Side-chain changes in a minibinder against an Hcp family protein

The target is an Hcp family type VI secretion system effector from Enterobacterales. Its binding site combines helical surface with neighbouring strands and loops.

Target sequence: MANNIYLTLTGNQQGEISAECGTVDSIGNKYQIGHRDQIFVLQFDHSISRNQNINHQPITFCKPIDKSSPLLGNAISNNEKLELLFDFYRTAQTGTQEKYYSVKLLGAVIRKIAVSYPHALTHAENQPEEMISIAYQSIDWQHHIAGTGGYSLWEEKVY

Starting binder, 75 residues: SNYEKEKEEFAEELLQYFKLVLLGYALMNGVSEKAALREYRYLVRFFAREKKKGKPHPEINKAMAKLMVKWMDEN

Predicted starting complex, target first:
């Protein structure tokens, strides 16, 4: 069983953008009961580097076309401020899904949306998806099983 | 003016994005391409009518997103 990532997404203009994204009406037959109001995240990529100062990069993630897609188009058009909570699940020893890790973004804005269609002749089994790039003011990491966490700010204050 | 030109370019980009979303949803759910394009053309006309009434683009964009979600529920 693959590790699953679910996204709770709220906007200061539109409210709960991820509402009903985990339903059959939103993403078809792919979705699990229990994550009704979350976006299914297909891929998550992020990097932070440092020379003398921390250098944040946008978070990039992929998701299927779902009910959030029109709202995200509106969000990028209006530079809407967002809050994102990515919850990372794995299969526990009991056979159930357990949330072991989370990433939370505050003061976030969409930098880019790219829609990708599979090539009908060579990738017929794949589905359309979109890649979202998110810049943020702050990021928090939490490992729920280990009980550890941290945070970082996109811009450091210099006094 | 550059401001008005930028607003029109942004509106065109959003409508193109909405077209891609409608087509992608249709592909995922076995809805015909013709039905998705019919909804896209309706959104184009809707945008034009609301703009002619003088509504701000953010209000029109929000209304279009709601129409798309409703269409997804129905298809």
């Amino acid at each position: 069983m693959a590790n699953n990532i679910y996204l709770t997404l709220t906007g200061n203009q539109q409210g709960e953008i991820s509402a009903e994204c985990g339903t059959v009406d939103s993403i078809g037959n792919k979705y699990q009961i229990g994550h009704r109001d979350q976006i299914f995240v297909l891929q998550f990529d992020h990097s932070i580097s440092r020379n003398q100062n921390i250098n944040h990069q946008p978070i990039t993630f992929c998701k299927p076309i779902d009910k959030s897609s029109p709202l995200l188009g509106n969000a990028i058009s209006n530079n809407e401020k967002l809050e994102l909570l990515f919850d990372f699940y794995r299969t526990a020893q009991t056979g159930t899904q357990e949330k072991y890790y989370s990433v939370k973004l505050l003061g976030a804005v969409i930098r880019k949306i790219a829609v990708s269609y599979p090539h009908a002749l060579t990738h017929a089994e794949n589905q359309p998806e979109e890649m979202i790039s998110i810049a943020y003011q702050s990021i928090d990491w939490q490992h729920h099983i280990a009980g550890t966490g941290g945070y970082s700010l996109w811009e450091e204050k210099v006094y | 003016s550059n401001y008005e030109k930028e607003k029109e370019e942004f509106a065109e980009e959003l409508l193109q994005y909405f077209k891609l979303v409608l087509l992608g949803y249709a592909l995922m759910n076995g809805v015909s391409e013709k039905a998705a394009l019919r909804e896209y053309r309706y959104l184009v006309r809707f945008f034009a009518r609301e703009k002619k009434k003088g509504k701000p683009h953010p209000e029109i964009n929000k209304a279009m997103a709601k129409l798309m979600v409703k269409w997804m529920d129905e298809n």

The binder's first helix lies across target S69, P70 and G73, reaching I113, V115 and Y117 as well as the region around D25. Its third helix also meets target P70, and pairs with target K67 through a salt bridge. All structures here, and all effects on binding, are computed estimates rather than measurements.

The first mutant is Y25W, and its predicted outcome against the starting design is a gain. The tyrosine, in the first helix, hydrogen bonds to the backbone of target D25. Tryptophan gives that up and lies against target S26, D66 and K67, while binder V69 picks up target P70 and L71. The broader ring is probably worth more here than the hydrogen bond. Y25W is carried forward.

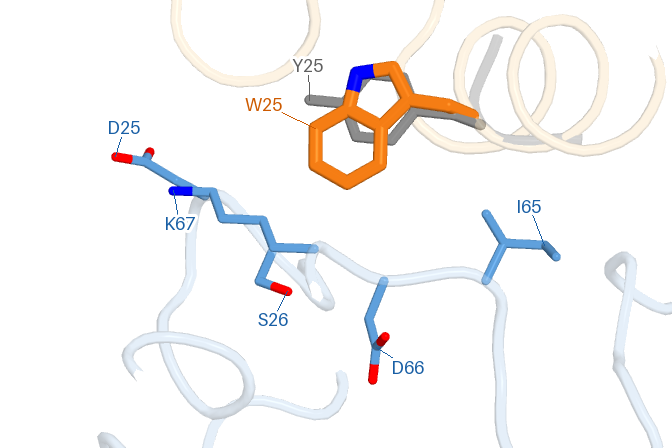
Y25W, with the old side chain in gray, the new one in orange, and target D25, S26, I65, D66 and K67 in blue. In every panel, a dashed line is a polar contact in that particular model; the text follows the consensus of the predictions, so the two can differ.

In the F18N mutant, predicted recognition of the target is far poorer than in the best design so far. Binder F18 rests on target P70, and with asparagine there is no reliable bound arrangement. Aromatic rings pair well with proline, and a small amide likely cannot replace that surface. F18 stays.

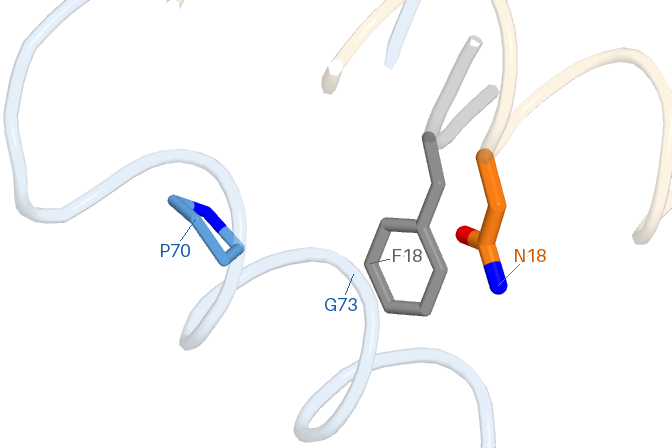
F18N overlaid on the earlier design's pose, with target P70 and G73.

E9A with N61F should come out far behind the best design so far. E9, in the binder's first helix, has no lasting target contact, and N61, in the third, only grazes target N74, S77 and N78. The double mutant cannot be placed with confidence, and this comparison alone cannot separate the edits. Neither is kept.

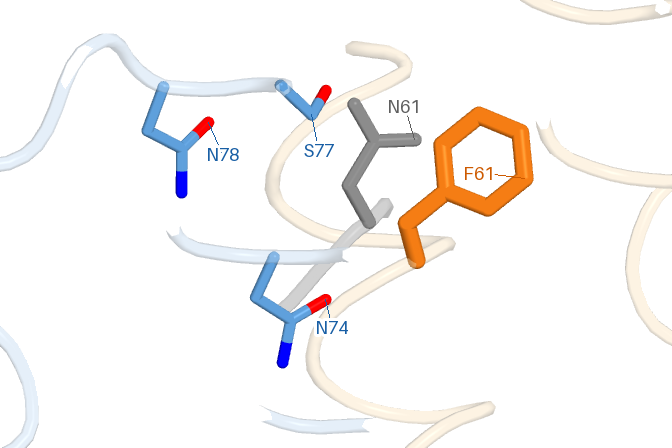
N61F beside target N74, S77 and N78.

Computed affinity following V21S turns out much lower. Binder V21 sits against target S69 and P70, whereas serine only brushes target I65 and S69. A smaller, polar side chain probably leaves this central spot underfilled, and valine is retained.

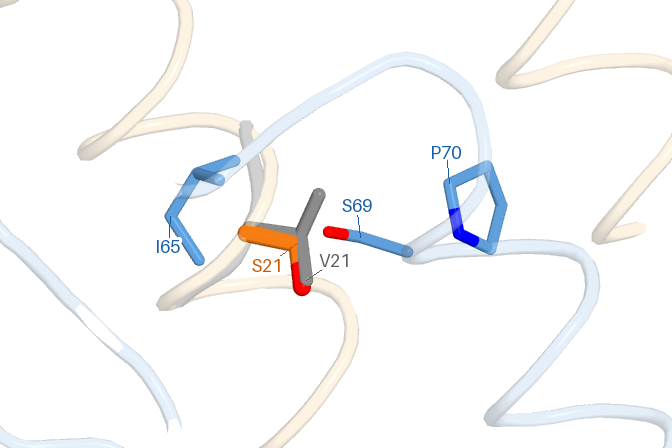
V21S with target I65, S69 and P70.

W25Q seems to diminish predicted affinity sharply. The ring's contacts with target S26, D66 and K67 give way to glancing ones with D25, S26 and I65. Binder M28 gains target I27 and binder M72 gains target D66, but these apparently cannot make up for a broad aromatic face. W25 stays.

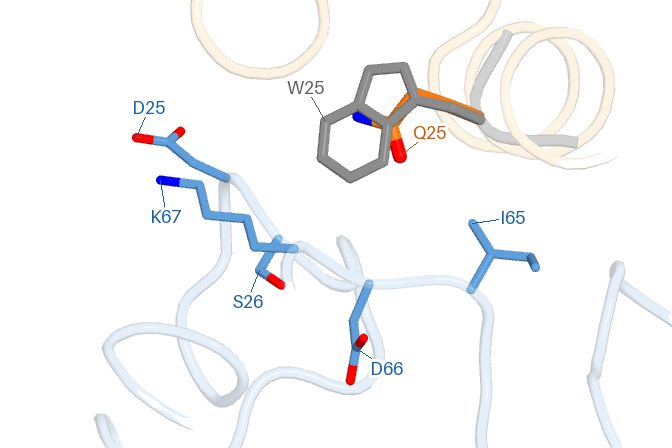
W25Q with target D25, S26, I65, D66 and K67.

The modelled outcome for L14R with A65R, against the best design so far, is a large loss. Binder L14 covers target G73, and A65, in the third helix, fits against target P70 and L71. With both arginines, no convincing complex forms. Long, charged side chains plausibly suit these close nonpolar contacts badly, though either edit could be responsible. Both are dropped.

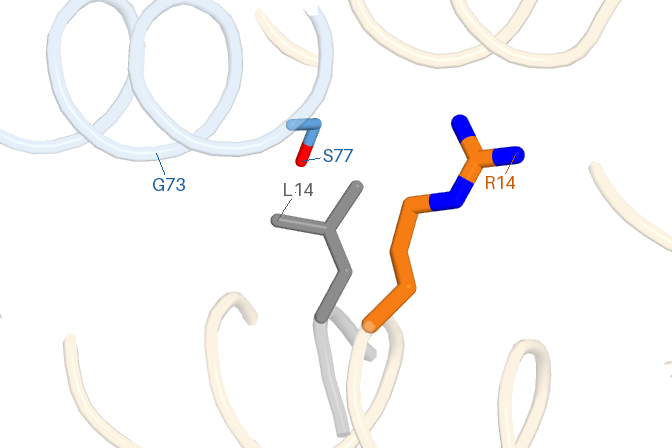
L14R superimposed on the earlier design's pose, with target G73 and S77.

In the L14G mutant, recognition is predicted to be poorer than in the best design so far. Glycine loses the contact with target G73 and makes no stable replacement. Since G73 has no side chain, the binder presumably has to supply the bulk, and glycine may also loosen the helix. Leucine remains.

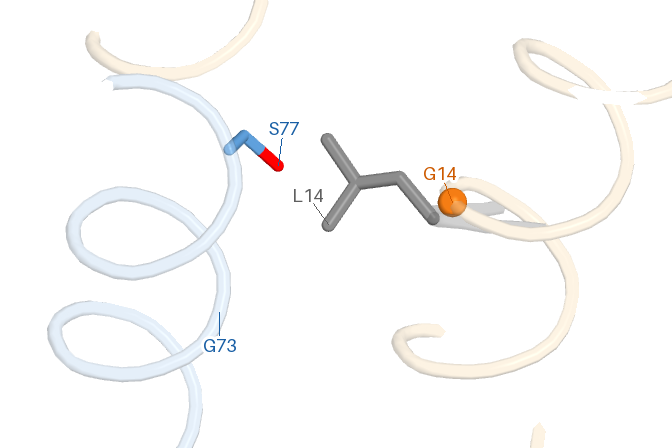
L14G with target G73 and S77.

Tested alone, N61F should come out far behind the best design so far. The light contact with target N74, S77 and N78 again gives way to an uncertain placement, so this edit is damaging even without E9A. A bulky hydrophobic ring may not fit this polar patch. N61 stays.

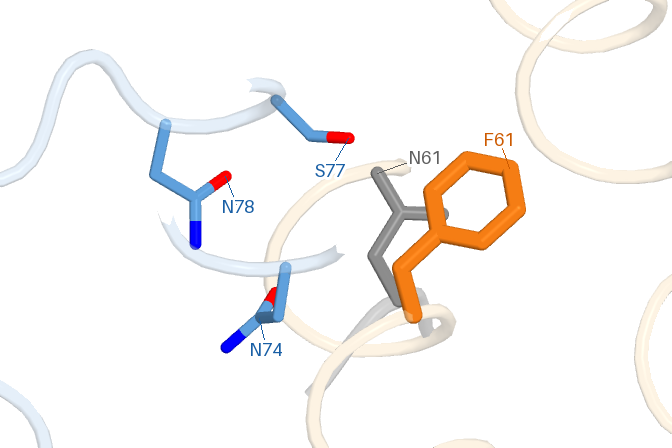
N61F overlaid on the earlier design's pose, with target N74, S77 and N78.

Predicted affinity following F10H and D73W turns out much lower. Binder F10, in the first helix, leans on target S77. Binder D73, in the third, forms the salt bridge with target K67 while sitting near the like-charged target E20. The mutant has no dependable pose. Losing the salt bridge may outweigh any relief from repulsion, or the more polar histidine may be the problem. Neither edit is kept.

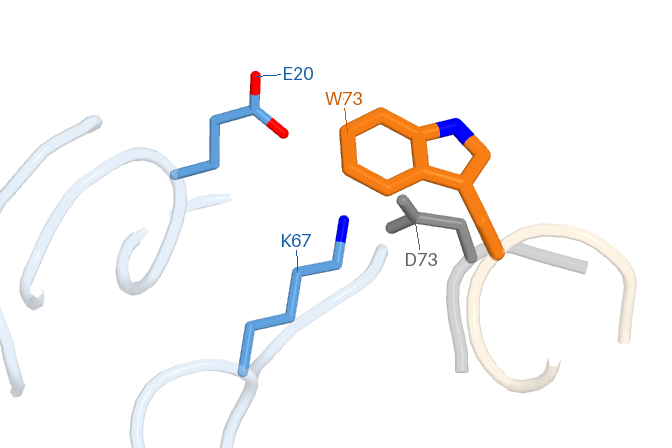
D73W placed on the earlier design's pose, with target E20 and K67.

Y17N seems to cut modelled affinity severely. Binder Y17 contacts target S69, G73, I113 and V115, and hydrogen bonds to target E130 and the S69 backbone. Asparagine yields no well-defined complex, probably because it is too short to span the target's helix and strands. Tyrosine is retained.

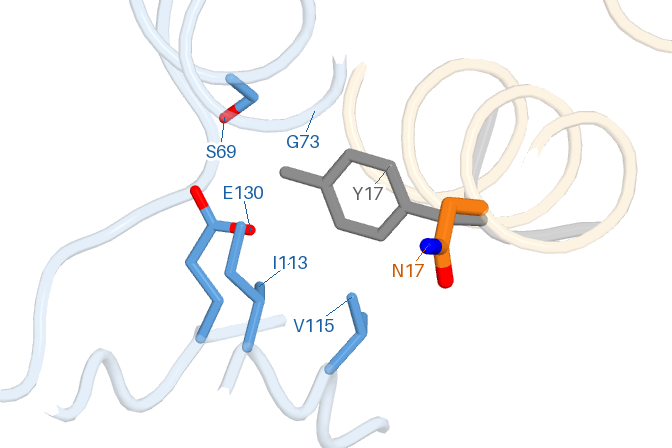
Y17N overlaid on the earlier design's pose, with target S69, G73, I113, V115 and E130.

For V21F, the computed outcome against the best design so far is a large loss. Valine's fit against target S69 and P70 is replaced by no clear binding mode. Taken with the serine result, this suggests a space that needs nonpolar filling but has no room for a ring. V21 stays.

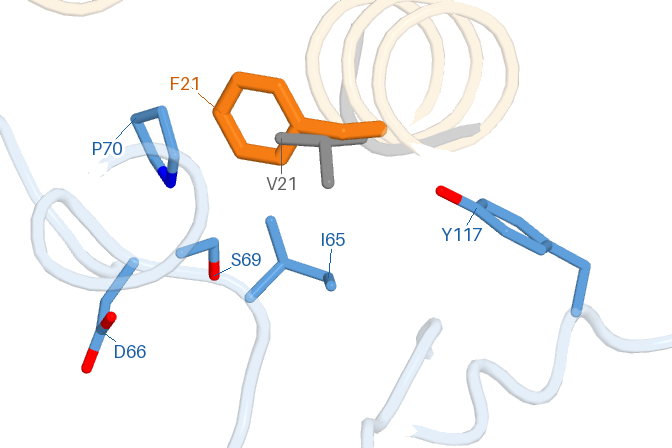
V21F among target I65, D66, S69, P70 and Y117.

In the mutant carrying L14H and M28T, predicted recognition is far poorer than in the best design so far. Binder L14 covers target G73, while M28, further along the same helix, reaches target I65, Q127 and P128. After the edits, the binder's position is unresolved. Each makes a hydrophobic contact residue more polar, which may explain the loss, but their shares are unknown. Both are discarded.

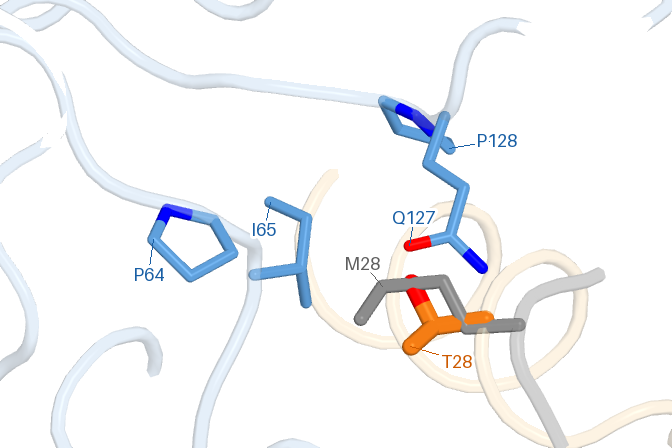
M28T superimposed on the earlier design's pose, with target P64, I65, Q127 and P128.

N29H with M64I should come out ahead of the best design so far. Binder N29 only skims target D25, whereas histidine hydrogen bonds to the backbone of target D25 and S26. Position 64, in the third helix, makes no persistent target contact before or after. Elsewhere, binder F18, V21 and L27 gain target G73, I65 and Y117 respectively, and binder M28 loses target P128. Histidine's longer reach is a tempting explanation, but an indirect effect of M64I cannot be excluded. Both are carried forward.

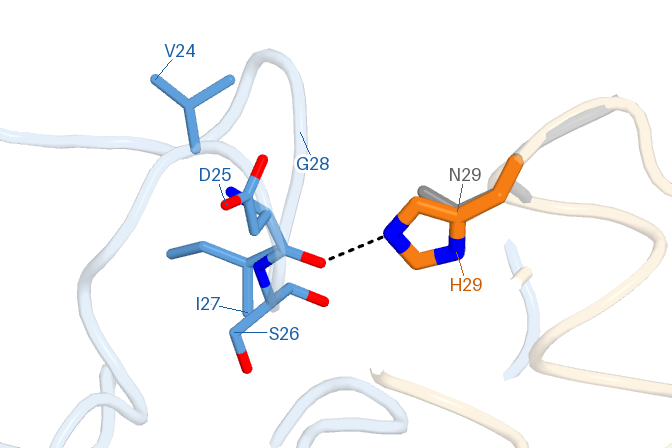
N29H with target V24, D25, S26, I27 and G28.

Modelled affinity following Y17F turns out lower. The ring still meets target S69, G73, I113, V115 and E130, but without the hydroxyl, the hydrogen bonds to E130 and the S69 backbone disappear. Other contacts shift too, with binder H29 losing its bond to target S26. The hydroxyl appears to add something beyond the ring's packing, and Y17 stays.

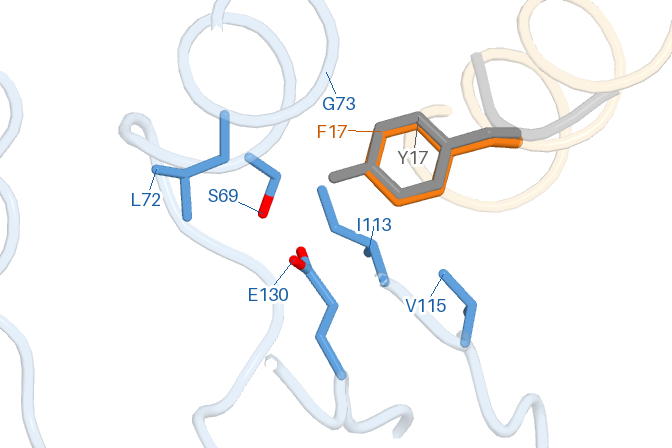
Y17F with target S69, L72, G73, I113, V115 and E130.

K62G seems to enhance predicted affinity. This third-helix position keeps its backbone hydrogen bond to target N74 and loses the lysine's packing against it, while binder V21 gains contact with target P70. The contacts do not clearly explain the gain, though removing a long side chain might let the helices settle better. K62G is carried forward.

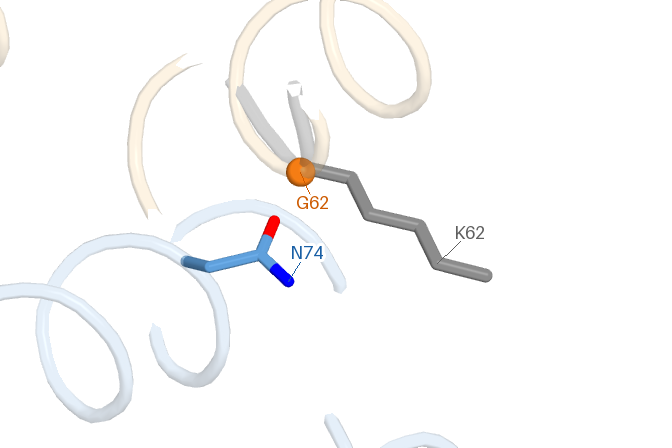
K62G beside target N74.

The predicted outcome for L14T, compared with the best design so far, is a loss. Threonine trades leucine's contact with target G73 for a hydrogen bond to target S77, and binder H29 loses its packing against target S26. As with glycine, the likely cost is lost nonpolar cover over G73. Leucine remains.

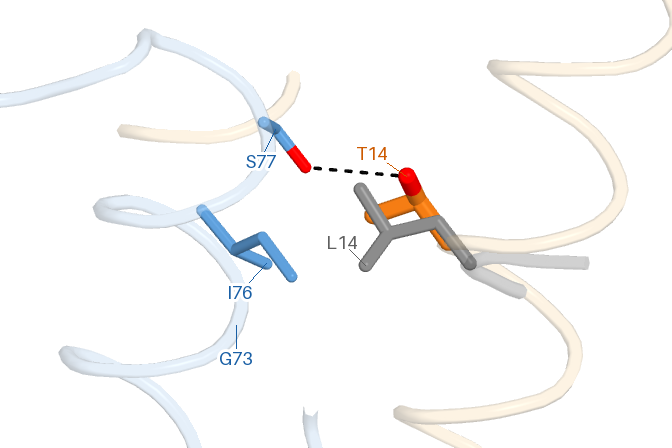
L14T with target G73, I76 and S77.

In the L27Q mutant, computed recognition is about equal to that of the best design so far. Either side chain rests against target P128 from the first helix, suggesting that glutamine's methylene groups are enough for this loop contact. Binder M72 gains target K67, while binder H29 loses its hydrogen bond to the target S26 backbone. The edit is not kept.

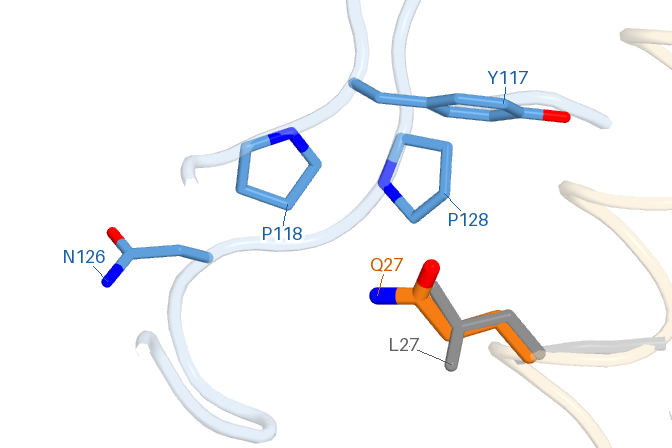
L27Q with target Y117, P118, N126 and P128.

The best design overall carries Y25W, N29H, K62G and M64I. It is predicted to bind far better than the start, with a confidently modelled interface.

Final sequence: SNYEKEKEEFAEELLQYFKLVLLGWALMHGVSEKAALREYRYLVRFFAREKKKGKPHPEINGAIAKLMVKWMDEN

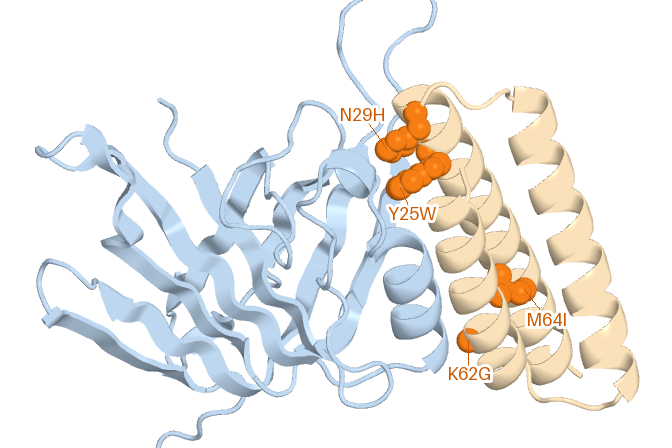
The final complex, with the target in pale blue, the binder in pale orange, and side chains that differ from the start as orange spheres.

For this target, the predictions favor a first helix with well-sized hydrophobic side chains over target S69, P70 and G73: leucine at binder position 14, phenylalanine at 18 and a compact valine at 21. They favor tyrosine at 17, with its ring against target I113 and V115 and its hydroxyl available to target E130, and tryptophan at 25 across target S26, D66 and K67. Histidine at 29, bonding to the target backbone, is supported only together with M64I. Position 27 accepts leucine or glutamine.

On the binder's third helix, the predictions prefer asparagine to phenylalanine at 61 and glycine to lysine at 62. Binder F10, M28, A65 and the salt-bridging D73 look worth keeping, although each is changed only alongside another edit. The changes to avoid are shrinking the central hydrophobic residues or making them polar, even in exchange for a hydrogen bond, and putting a bulky ring at binder position 21 or 61.